# Side-chain changes in a minibinder against a Metallosphaera CRISPR-associated protein

The site on this CRISPR-associated protein from Metallosphaera posed a mixed chemical problem: a binder had to cover nonpolar groups on helices and strands while accommodating the arginine and lysine side chains among them. All structures and all changes in binding described here came from computation, not from measurement.

Target sequence: MSAKSPLMVKLVSTLGTSPGGVFETFMNLRQGKYEAENPVPVDIKEVYVIRTSDPAVERAFRLLKAIFACCGGREVEVAGIPLAMNDINTRSDYLQFRREVLSRISPGDYVDFTGGRKAMSVAAVLAARQREAHVVTSIIPQADYNEIQSKMKDFKDEDILEGENGRCKVDFCVLTSRNVKTILLE

Starting design: QRSIRELARELRRKLDDLEEVLEAMEEAEEEGDDEDAEEYEERFEELFQEVVDLFERLQNYRNQ

The predicted pose of the binder on its target:
Amino acid sequence: MSAKSPLMVKLVSTLGTSPGGVFETFMNLRQGKYEAENPVPVDIKEVYVIRTSDPAVERAFRLLKAIFACCGGREVEVAGIPLAMNDINTRSDYLQFRREVLSRISPGDYVDFTGGRKAMSVAAVLAARQREAHVVTSIIPQADYNEIQSKMKDFKDEDILEGENGRCKVDFCVLTSRNVKTILLE
Amino acid sequence: QRSIRELARELRRKLDDLEEVLEAMEEAEEEGDDEDAEEYEERFEELFQEVVDLFERLQNYRNQ
């Protein structure tokens, strides 16, 4: 068995077009800086991002990988699970998304529903509740969100590729907010 | 504090309701009870939209 003991905790997340949210949630969970009844640091070594195949989401995922590699999460394995849909338009799309989340989580894992379409968020949260996983979200000021959306357009594809590989020639950390509030719902 | 905690509590309650309806819908589908499954699907859509609205309010908390 190559997997570590049941004490290994995963972060499973949705993703939209904003690349920084998963990293912000990860950092606050790792540091115990989140709103909860009894917040403790969570040692996360694996992050799964379940997402659509929308090109804008794909680019956000590549930027997210660069953020992890360059901004303090280099030891974290970040994997993307692209589904063959660009958006969630039907109940069948919703159920497929939920099933994929269910297949990736175990009791005690953390599910971040911050990014993406709200149907993705609902699917992820219901899957988490079914598997007795934790449910978490992060909130940033609208101004920070807008600034990050603007700044991500300035990154060249070649710089993103280099950042994904740990060659951090540009500052990807500007794509994260310093005013993050992370809330553990369950 | 007031708004986030109240929103989170309301969200948890609606998620309980949504989960119950989804389970009932899946059970009706497995038993082949198409009339009940369709009724639960309509209820699911209503609750789904309420949960979506709460997610939006929560994520927009700091925009006010």

The binder had two helices and 64 residues, so every residue numbered above 64 belongs to the target. Each trial applied mutations to the working design, the best one found up to that point.

## The aromatic residues and their neighbours

Trial 1 combined F48->V, V51->Y and Q59->L on helix 2. F48 had rested against target Y94, A119 and V122, while V51 only grazed V122 and Q59 lay loosely near K118 and I139. The predicted interface was less stable, and the mutations were dropped. No reliable binding arrangement emerged, so the loss of the ring at 48 was only one possible cause.

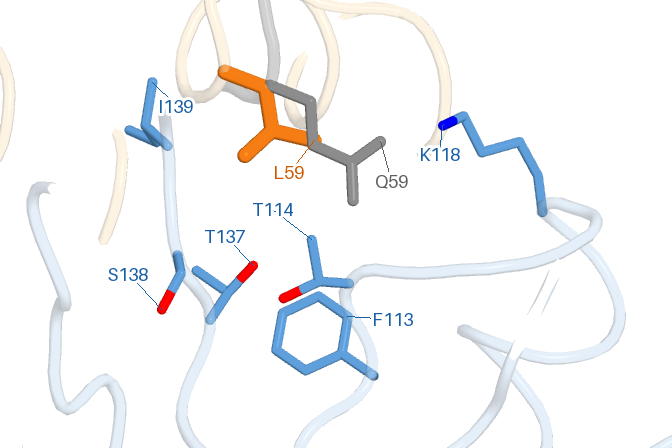
Q59->L near target F113, K118, T137 and I139, with the old side chain gray, the new one orange and target residues blue. Each close-up shows one of several predicted models, with close polar atoms joined by dashes; the text follows the consensus of the predictions, so the two can differ.

Trial 2 introduced D16->I, L22->F and F44->L. D16 had formed a salt bridge with target R129, L22 had contacted R98, and F44 had leaned on Y94. Together they impaired predicted binding and were discarded. The binder could not be placed with confidence, leaving the lost charge and the two changes in size unresolved.

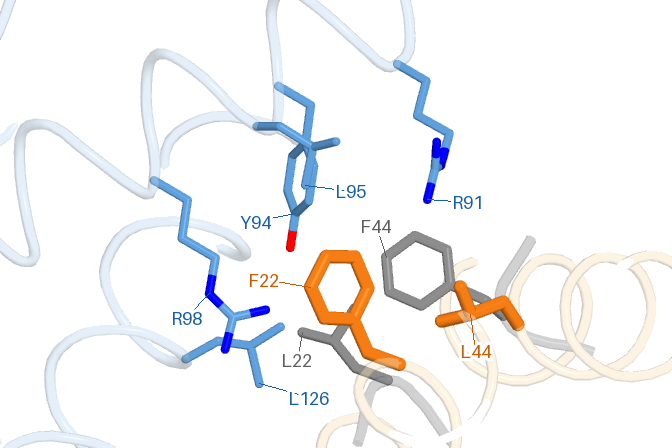
L22->F and F44->L beside target R91, Y94, R98 and L126.

Trial 3 made the single mutation F55->Q, replacing a helix 2 ring that touched target F113, K118, S121, V122 and V125. The predicted outcome was a large loss of engagement. No dependable model of the complex remained, probably because a polar amide was a poor occupant for this largely nonpolar pocket.

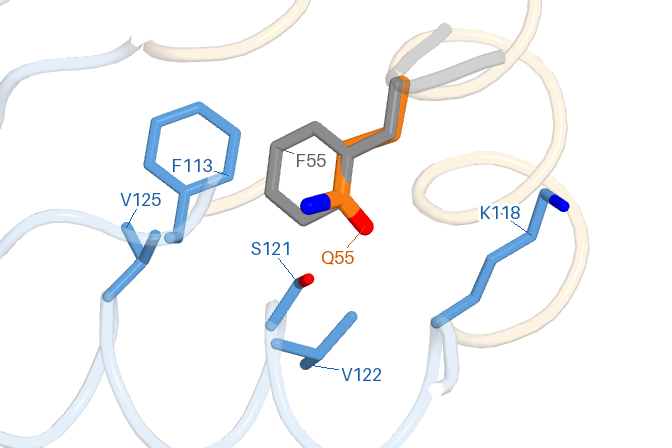
F55->Q among target F113, K118, S121, V122 and V125.

Trial 4 brought together L15->M, E41->I and E56->Y. L15, on helix 1, had touched target V125 and R129; E41 and E56, on helix 2, had touched R91 and K118, respectively. The modelled interaction was essentially unaffected, and the working design stood. All three replacements kept those contacts, and M15 added L126. Small gains elsewhere may have been offset by contacts lost at binder R62 and N63.

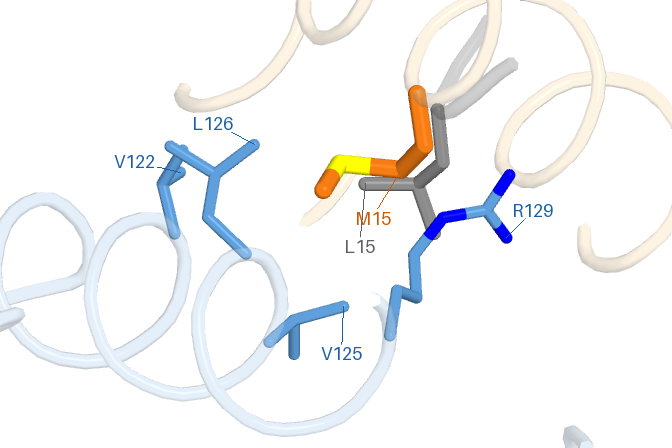
L15->M beside target V122, V125, L126 and R129.

Trial 5 comprised R12->Q, E19->Q and F55->Y. R12 had lain against target E186, E19 had paired with R129, and F55 had filled its pocket. The variant was predicted to bind more loosely and was set aside. Its position on the target was uncertain, but either a buried hydroxyl or the missing salt bridge could have been costly.

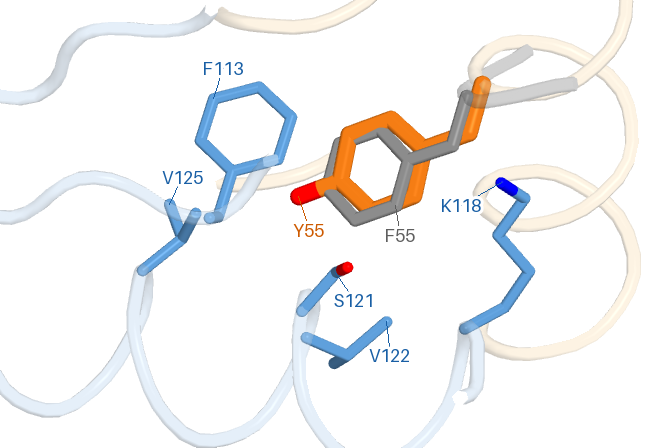
F55->Y among target F113, K118, S121, V122 and V125.

In trial 6, D16->Q, L22->I and E56->L replaced residues that contacted target R129, R98 and K118, respectively. Expected affinity decreased, and none was retained. With no trustworthy arrangement to inspect, the cause stayed open: two acids had been removed from a basic surface, and isoleucine suits a helix less well than leucine.

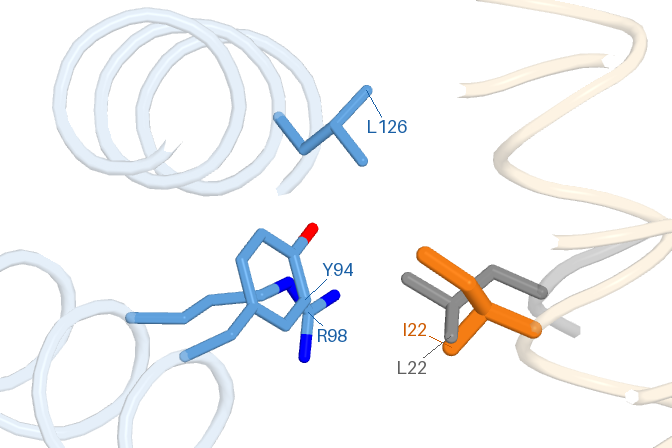
L22->I near target Y94, R98 and L126.

Trial 7 joined L18->Y, F55->H and Y61->F. L18 had sat against target L126, F55 had occupied the pocket by F113, and Y61, in the binder's tail, had brushed I139. The interface was predicted to be far less stable, and no confident placement was found. Histidine's polarity fitted the explanation offered for glutamine at 55, although the bulkier Y18 might also have contributed.

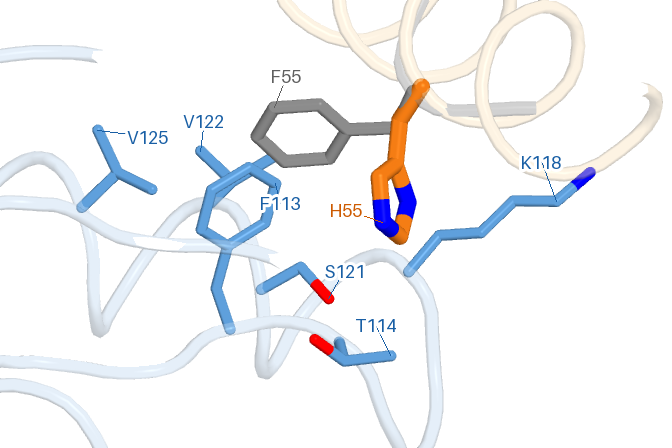
F55->H among target F113, K118, S121, V122 and V125.

## Contacts with the target's C-terminus, R91 and the F113 pocket

Trial 8 combined A8->S, E41->G and N60->D. A8 had been just within reach of target L185, E41 had rested on R91, and N60 had no consistent partner. The set did not move predicted binding and was not kept. S8 and G41 made only marginal contacts, and D60 made no steady one. R91 exchanged its salt bridge with binder E29 for one with E45, which may have compensated.

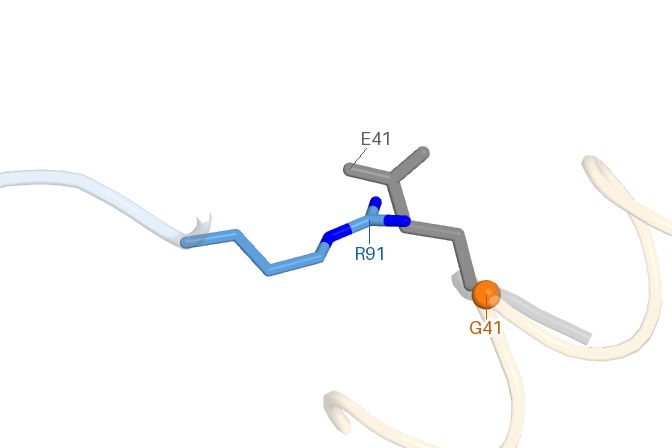
E41->G beside target R91.

Trial 9 tested A8->I alone, at the helix 1 position that had scarcely reached target L185. The predicted outcome was an improvement, and I8 entered the working design. Isoleucine packed against L185, suggesting that a longer nonpolar side chain closed a gap that alanine and serine had left open.

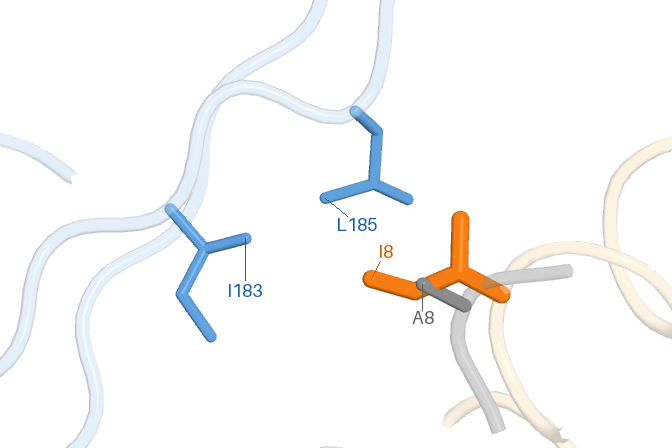
A8->I beside target I183 and L185.

Trial 10 paired R12->K with F55->M. In the working design, R12 had formed a salt bridge with target E186, and F55 had touched F113, S121, V122 and V125. The modelled interaction benefited, and both mutations were carried forward. K12 gave up the salt bridge but stayed against E186 and hydrogen-bonded to the backbone of L185. M55 kept all the ring's partners and also reached K118. A flexible, nonpolar chain may have suited the pocket, though the credit could not be divided.

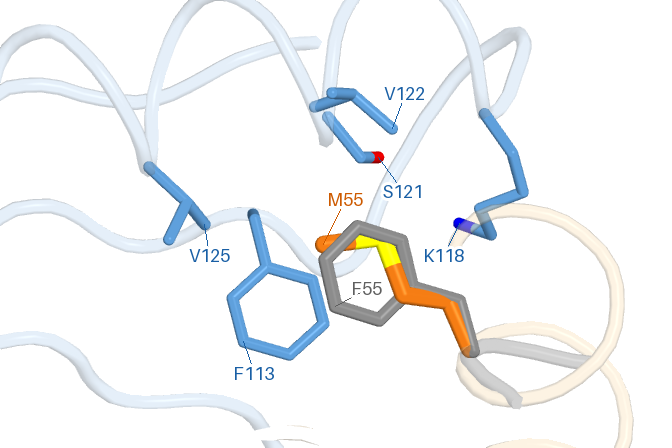
F55->M among target F113, K118, S121, V122 and V125.

## The basic surface and the patch around Y94

Trial 11 made L11->Y, E19->Q and E26->K on helix 1. L11 had skimmed target L185, E19 had touched L126 and paired with R129, and E26 had paired with R98. The variant was probably a looser binder according to the prediction, and it was dropped. Y11 packed against L185, but Q19 offered R129 a hydrogen bond in place of a salt bridge, and K26 had no steady partner. Losing two charge pairs likely outweighed the added packing.

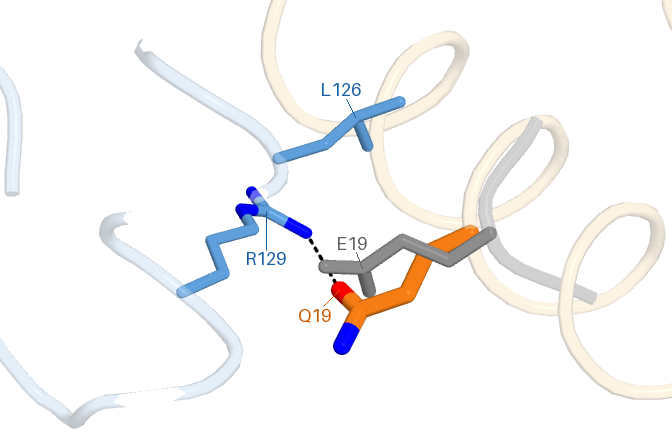
E19->Q beside target L126 and R129.

Trial 12 introduced A37->V, F48->Y and V52->A on helix 2. A37 had made no sustained target contact, F48 had lain against Y94, A119 and V122, and V52 had touched K118. Expected affinity increased, and all three joined the working design. Y48 preserved the ring's packing and added hydrogen bonds to the backbone of A119 and A123, while A52 still met K118 and V37 remained without a partner. A hydroxyl with backbone partners was the most plausible source of the gain, but it was not tested alone.

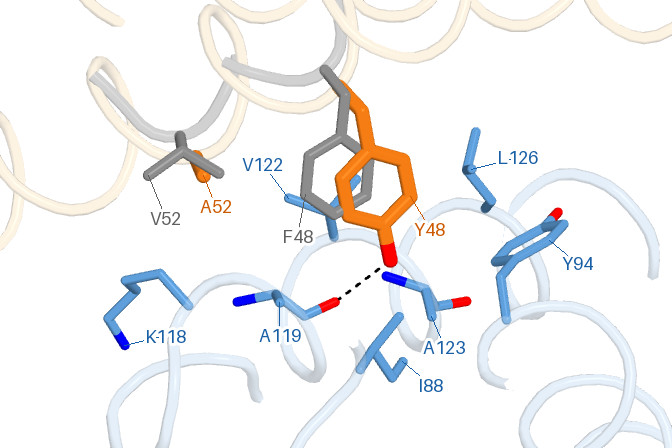
F48->Y and V52->A near target Y94, K118, A119, V122 and A123.

Trial 13 combined E45->M, Q59->A and R62->G. E45 had lacked a steady partner, Q59 had come to touch target T114 and hydrogen-bond to T137, and R62, in the tail, had rested on Q142. The predicted interface was more stable, and the set was adopted. M45 packed against T90 and R91, whereas A59 made only faint contacts and G62 no consistent one. The new nonpolar contact may have outweighed those losses, or shortening the other two side chains may have let helix 2 settle.

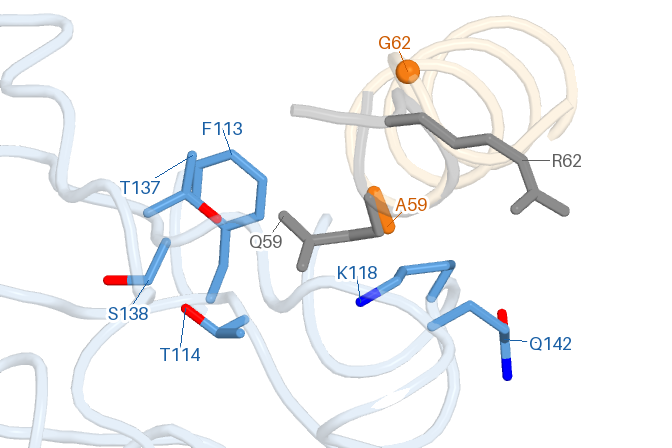
Q59->A and R62->G near target T114, K118, T137 and Q142.

Trial 14 reversed one charge with E29->K, at a helix 1 residue that had formed a salt bridge with target R91. This impaired predicted binding, so E29 stayed. The lysine lay close to R91, and replacing attraction with repulsion was the likely cause.

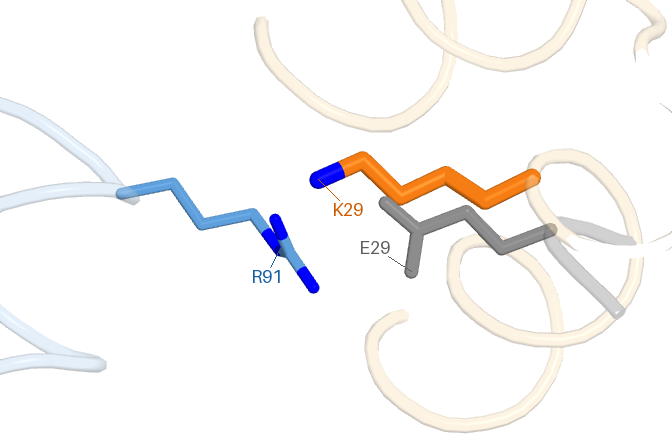
E29->K beside target R91.

## The surface from K118 to R129

Trial 15 comprised L18->I, E56->Q and L58->I. L18 had packed against target L126, E56 had barely reached K118, and L58 had lightly touched F113, T137 and I139. Predicted engagement showed no real change, and the working design was left as it was. I18 kept L126, Q56 lay more firmly against K118, and I58 remained peripheral. These conservative exchanges apparently preserved the fit, and a few added contacts elsewhere brought no evident benefit.

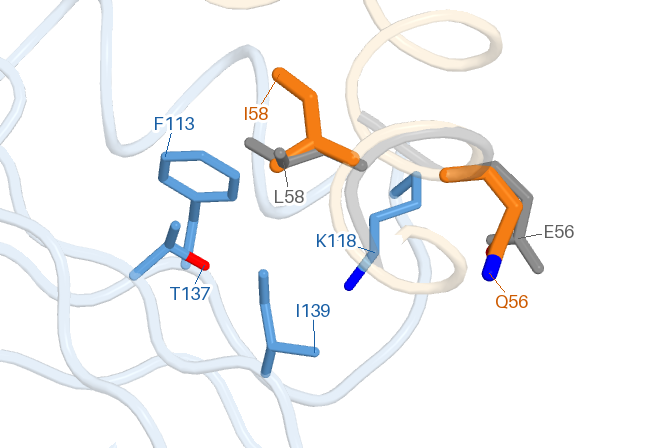
L58->I and E56->Q near target F113, K118, T137 and I139.

Trial 16 joined I4->F, Y48->M and M55->Y. I4 had touched target I183, Y48 had packed between I88, Y94, A119 and V122 while making its backbone hydrogen bonds, and M55 had filled the F113 pocket. The modelled interaction suffered greatly, and the variant was rejected. F4 retained I183, but M48 lost I88, Y94 and the hydrogen bonds, and Y55 touched only F113. Both central positions were probably disrupted, with tyrosine too long or too polar for the pocket at 55.

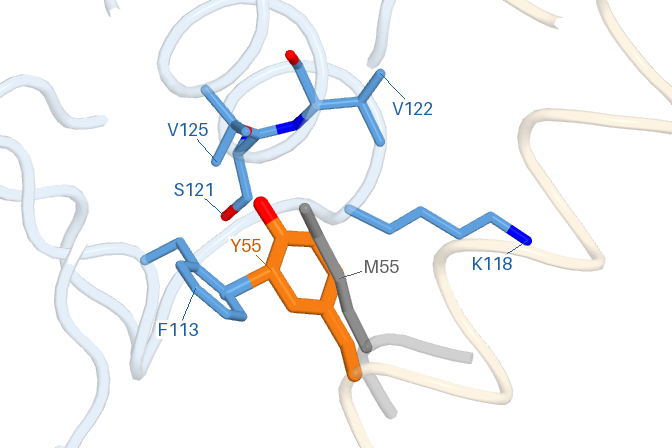
M55->Y among target F113, K118, S121, V122 and V125.

Trial 17 made D16->S alone, replacing an acid that paired with target R129. The variant was probably indistinguishable from the working design in predicted binding and was not adopted. Serine hydrogen-bonded to R129, which may have sufficed while E19 remained nearby. The lost charge alone was therefore unlikely to explain trials 2 and 6.

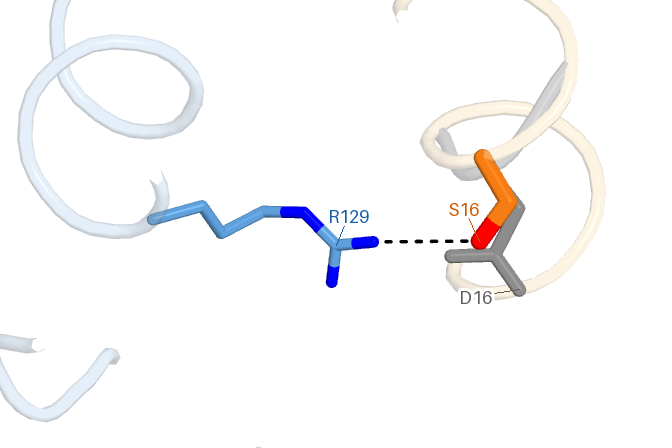
D16->S beside target R129.

## The design as a whole

The best design came from trial 13 and carried A8->I, R12->K, A37->V, E45->M, F48->Y, V52->A, F55->M, Q59->A and R62->G. It had a confidently modelled interface and was predicted to bind far better than the starting design.

Final design: QRSIRELIRELKRKLDDLEEVLEAMEEAEEEGDDEDVEEYEERFMELYQEVADLMERLANYGNQ

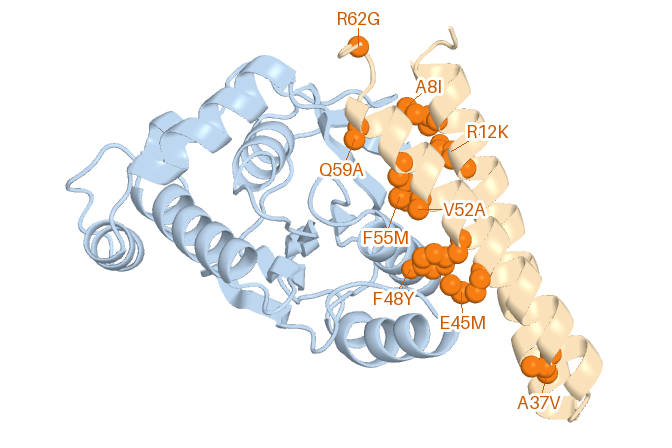
The whole final complex, with the target pale blue, the binder pale orange and side chains that differ from the start shown as orange spheres.

## What the target wanted from a binder

The predictions favored an interface centred on binder positions 48 and 55. Position 55 suited a nonpolar side chain, methionine or phenylalanine, against target F113, V122 and V125; every variant with glutamine, histidine or tyrosine there lost ground, although only glutamine was tested alone. Position 48 suited an aromatic ring, with tyrosine able to hydrogen-bond to the target backbone, while valine and methionine appeared only in weaker designs. Around this centre, the predictions favored isoleucine at 8 against L185 and, less certainly, methionine at 45 against T90 and R91.

Along helix 1, the predictions favored acids facing the target's arginines: E29 with R91 and, on evidence from combined mutations, E19 with R129 and E26 with R98. Position 16 tolerated serine, and positions 41 and 56 accepted varied side chains. The main changes to avoid were polar groups in the pocket at 55, loss of the ring at 48, and a positive charge opposite R91.